Engineer: Which surface does this minibinder cover?

Analyst: A largely helical, leucine-rich face with charged edges, on a putative phage terminase small subunit. All structures and outcomes here are computed predictions, not measurements, and real binding may differ.

Engineer: The target sequence is: MAKIAKAKDESKAKIKPKVEDWAEELNEQQRLFVLYYCTDEWCFLNGTLAYRKAYPKCKSDEAAATGASKLLRIAKVKKSARSLLKLTRELDDELTAYKILKTYEHLAFYNPADIITNTGELLKPLKELGPLAICVEQIQTFYTKDGAPCTVVKLANRHKALTVLMKYLSLVKPEINMEAMMPVAMISDKTSIAEWQTETKTS

The starting binder, our first baseline, is: GDDDDEAERARRREEELASPFRYVRNAAAQLRRLEAAPGGDPDRIRRLREFLAMFLSLFRGVMHSRSFERFRREVES

Round one mutates the binder from R to K at position 22 and V to E at position 62. R22 forms a salt bridge with target E41, and V62 rests on target R31 and L32. Can I order this without expecting to lose binding?

Analyst: No, predicted binding drops, so the baseline stays. No reliable pose emerges, but glutamate probably suits the leucine poorly, and lysine may bridge less well.

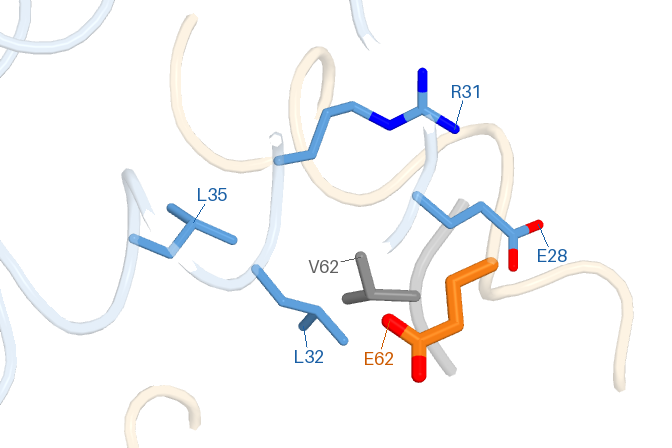
V to E at position 62, old side chain gray and new orange, with target E28, R31, L32 and L35 in blue. The close-ups each come from a single predicted structure, whose polar contacts are dashed; the text counts only contacts that most of the models share.

Engineer: Comment on R to K at position 12 with F to D at position 59. R12 has no steady partner, while F59 touches target L35.

Analyst: The pair is predicted to disfavour binding. Its placement is uncertain, though replacing an aromatic ring with a charge beside leucine is a plausible cost.

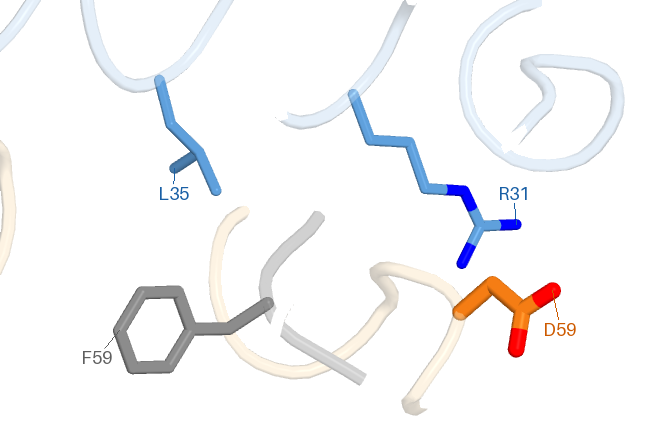
F to D at position 59, overlaid on the earlier pose, with target R31 and L35.

Engineer: Does R to D at position 44 with E to F at position 76 make the binder less effective? R44 grazes target L91, and E76 meets target I15.

Analyst: Yes, less effective in the prediction. Without a dependable pose, the contacts cannot explain why.

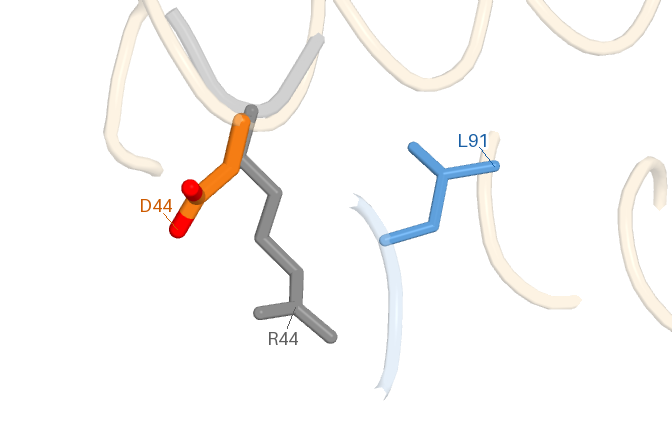
R to D at position 44, overlaid on the earlier pose, with target L91.

Engineer: Summarise F to Y at position 55 with V to L at position 75. F55 lies against target L35 and T39, and V75 brushes target I15.

Analyst: Reduced predicted binding, with no settled arrangement. Tyrosine's added hydroxyl might crowd the interface, but either mutation could be responsible.

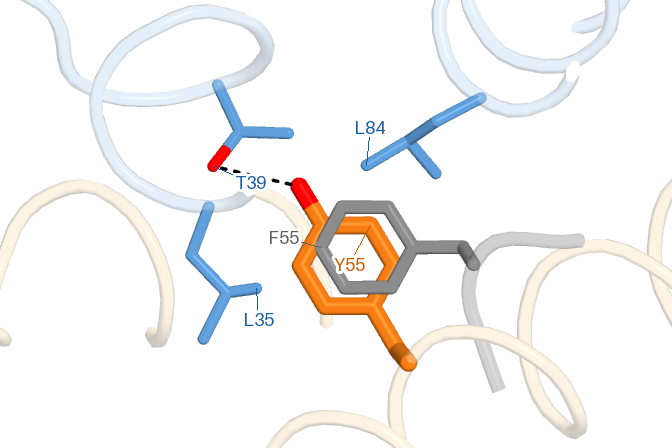
F to Y at position 55, with target L35, T39 and L84.

Engineer: Should I expect a boost from L to F at position 17 with R to A at position 47? L17 contacts target Y36, and R47 contacts target E90.

Analyst: No, expect a decline. The geometry is unresolved, but alanine removes a positive charge near an acid, which may contribute.

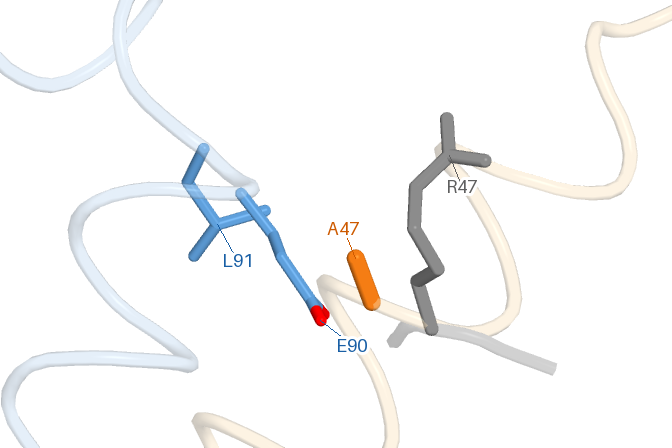
R to A at position 47, with target E90 and L91.

Engineer: Can I safely order E to M at position 16 with Q to N at position 30? E16 makes a backbone hydrogen bond to target K53, and Q30 has no consistent contact.

Analyst: No, binding is expected to fall. The binder cannot be placed reliably, and the old backbone bond offers no clear explanation.

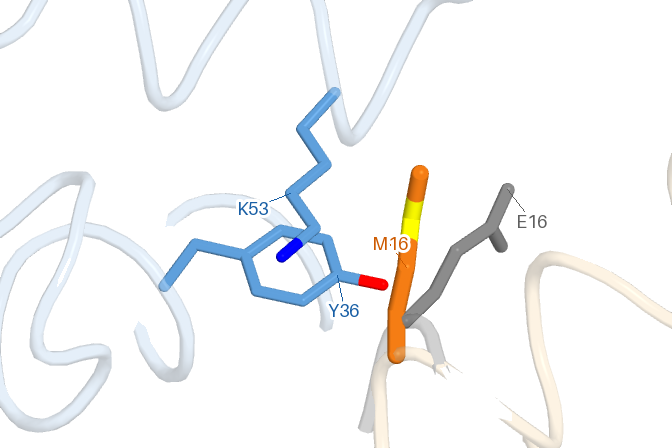
E to M at position 16, overlaid on the earlier pose, with target Y36 and K53.

Engineer: Does E to L at position 16 with P to A at position 20 favour or disfavour binding? E16 has that same backbone bond, and P20 sits against target Y36 and D40.

Analyst: It disfavours predicted binding, so the starting design remains the baseline. The pose is doubtful, but proline's rigid ring may supply a fit that alanine lacks.

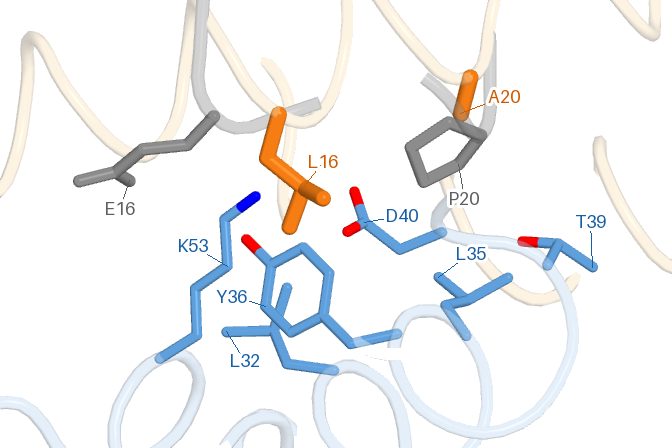
E to L at position 16 and P to A at position 20, overlaid on the earlier pose, with target Y36, T39, D40 and K53.

Engineer: Is the binder less effective with F to L at position 51 and S to P at position 65? F51, in helix 2, touches target L84, L87 and L91. S65, in helix 3, has no regular partner.

Analyst: No, it is predicted to be far more effective, and becomes the baseline. L51 nestles against target L87, T88 and L91, while P65 makes no steady contact. Binder L58 gains target W22, and binder M54 loses target S80. The smaller leucine may let the helix seat better, though proline could also help by shaping the binder.

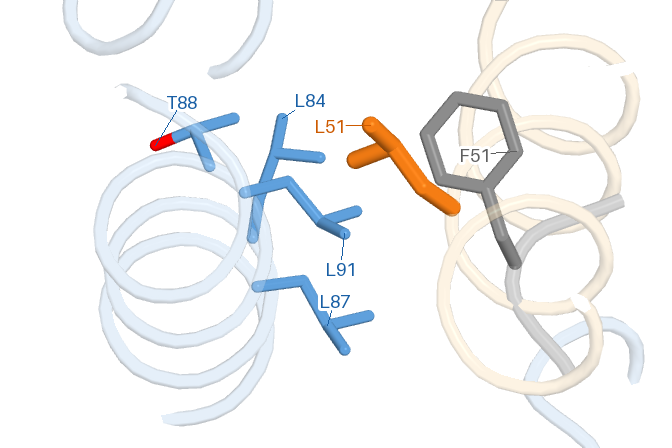
F to L at position 51, with target L84, L87, T88 and L91.

Engineer: Summarise Q to E at position 30 with A to L at position 53. Q30 now hydrogen-bonds to target E94, and A53 skims target V19 and E20.

Analyst: Greatly reduced predicted binding. E30 sits close to target E94, suggesting repulsion between like charges, and L53 finds no stable partner. Binder R47, E50 and M54 also lose target L91, L87 and W22, respectively.

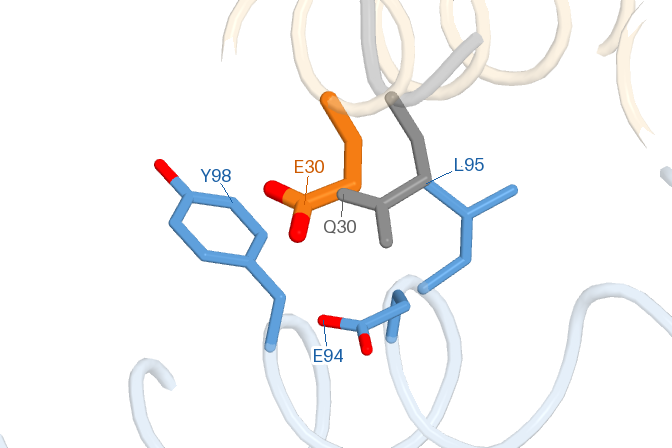
Q to E at position 30, with target E94, L95 and Y98.

Engineer: Should I expect a boost from E to H at position 16 with R to K at position 44? In this baseline, E16 has a backbone hydrogen bond to target Y36, and R44 a salt bridge with target E94.

Analyst: No, expect about the same binding, so the baseline stays. H16 makes its backbone bond to target K53, and K44 leans on target L91. A backbone bond can survive a side-chain swap and lysine keeps the charge, which may explain the tolerance.

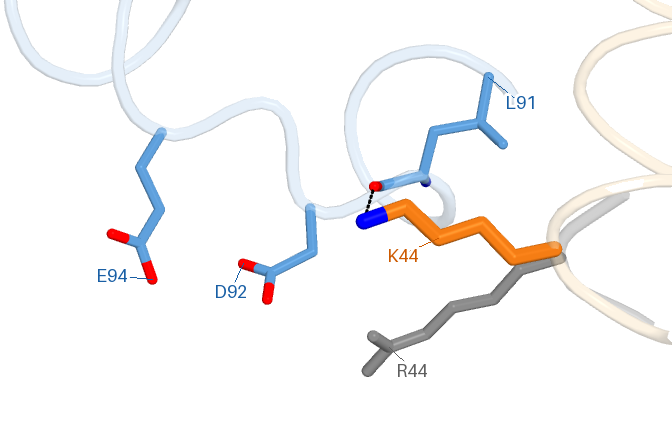
R to K at position 44, with target L91, D92 and E94.

Engineer: Can I order Y to G at position 23 with R to D at position 47 without worry? Y23 touches target T39, T88 and L95. R47 touches target L91 and forms a salt bridge with target E90.

Analyst: No, predicted binding drops sharply, and no trustworthy pose remains. Glycine removes the ring and may loosen helix 1, while aspartate probably repels target E90.

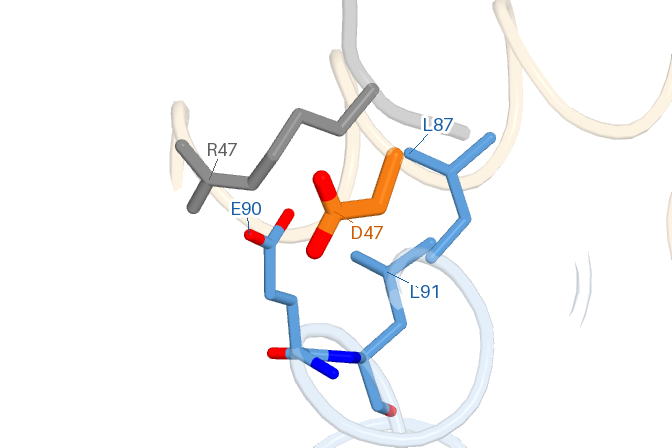
R to D at position 47, overlaid on the earlier pose, with target L87, E90 and L91.

Engineer: Comment on E to D at position 16 with E to L at position 50. E16 has its backbone bond to target Y36, and E50 lies on target L87.

Analyst: The pair favours predicted binding and joins the baseline. D16 makes a backbone bond to target K53, and L50 touches target V19 and L87. Binder Y23 gains target L91 and a hydrogen bond to target D92. Leucine plausibly suits its nonpolar neighbours better than glutamate, though the round isolates neither mutation.

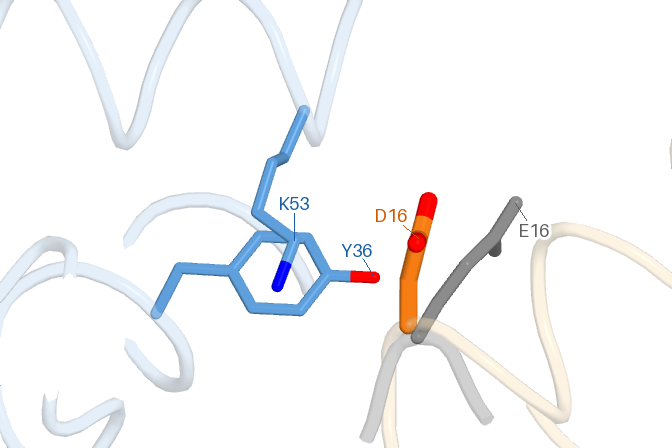
E to D at position 16, with target Y36 and K53.

Engineer: Does S to H at position 19 with L to Y at position 58 render the binder less effective? S19 touches target D40 and hydrogen-bonds to the backbone of target E41. L58 sits among target W22, A23, R31, L35 and L84.

Analyst: Yes, far less effective as modelled. H19 keeps serine's contacts. Y58 hydrogen-bonds to target S80 and reaches target L26 and V34, but leaves target W22 and R31. Binder Y23, N26 and R47 also shed contacts, so the added bulk may shift the binder.

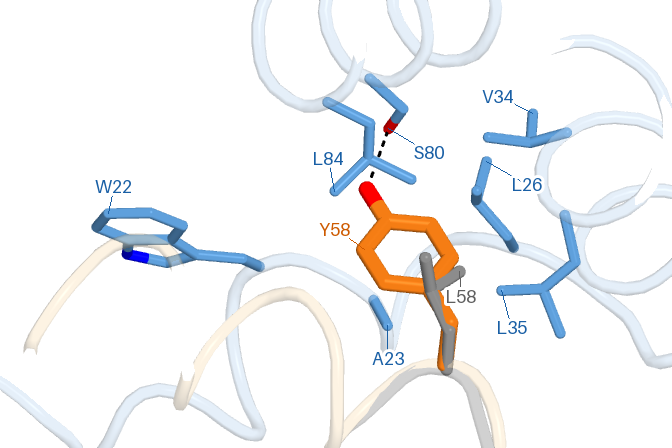
L to Y at position 58, with target W22, L26, V34, L35 and S80.

Engineer: Summarise F to M at position 21 with F to H at position 55. F21 has no lasting target contact, and F55 now rests on target T39 and L84.

Analyst: Enhanced predicted binding, and both mutations carry forward. H55 keeps those neighbours and adds a hydrogen bond to target T39, while M21 has no steady partner. Binder R44 gains a salt bridge with target D93. A compact polar ring may suit the threonine better than the larger tyrosine does, though M21 could contribute indirectly.

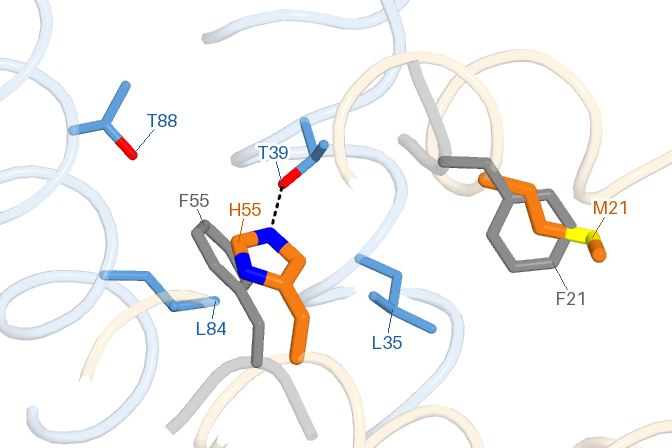
F to H at position 55 and F to M at position 21, with target L35, T39, L84 and T88.

Engineer: Should I expect a boost from P to N at position 20 with A to W at position 53? P20 meets target T39 and D40, and A53 just reaches target V19.

Analyst: No, expect a steep decline. No convincing pose emerges. Losing proline and enlarging position 53 both echo earlier setbacks, so either may be at fault.

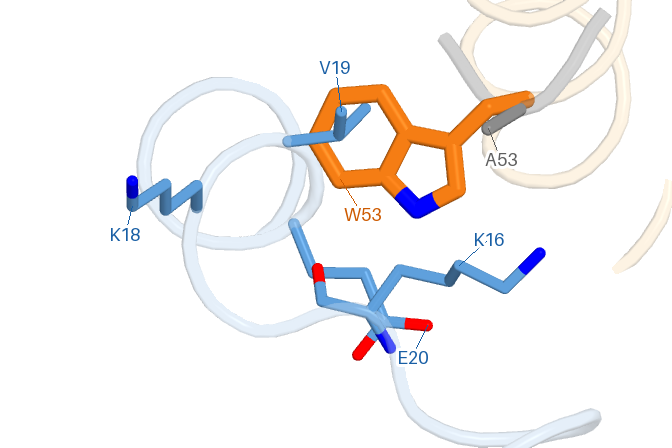
A to W at position 53, overlaid on the earlier pose, with target K16, K18, V19 and E20.

Engineer: Can I safely order L to M at position 17 with M to L at position 54? L17 touches target Y36, and M54 touches target V19, W22, S83 and L84.

Analyst: No, binding is expected to drop, so the baseline stands. M17 retains target Y36. L54 keeps target W22 and L84 but trades target V19 and S83 for L87, and binder R44 loses its bridge to target D93. Branched leucine may fill this site less well than flexible methionine.

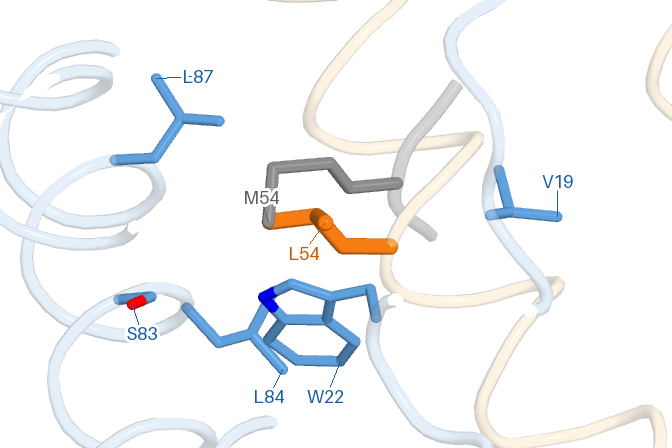
M to L at position 54, with target V19, W22, S83, L84 and L87.

Engineer: Which design comes out best overall?

Analyst: The one carrying D16, M21, L50, L51, H55 and P65. It has a confidently modelled interface and is predicted to bind far better than the start.

Its sequence is: GDDDDEAERARRREEDLASPMRYVRNAAAQLRRLEAAPGGDPDRIRRLRLLLAMHLSLFRGVMHPRSFERFRREVES

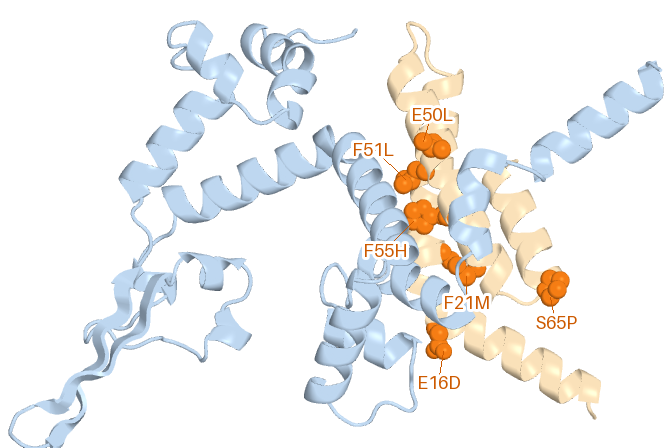
The final complex, with the target pale blue, the binder pale orange and side chains that differ from the start as orange spheres.

Engineer: What does this target want from a binder?

Analyst: The predictions favour a mostly nonpolar helix 2: L48, L50 and L51 over target L87 and L91, flexible M54 by target W22, and L58, F59 and V62 around target L32 and L35. Compact, polar H55 suits target T39, and positive R44 and R47 complement target D93 and E90.

On helix 1, they favour L17 against target Y36, small S19, rigid P20 and aromatic Y23 around target T39 and D40, and positive R13 and R22 opposite target E28 and E41.

Because the mutations come in pairs, individual blame is uncertain. Still, the predictions argue against acids at binder positions 30, 44, 47, 59 and 62, extra bulk at 53, 55 and 58, and removing P20 or Y23.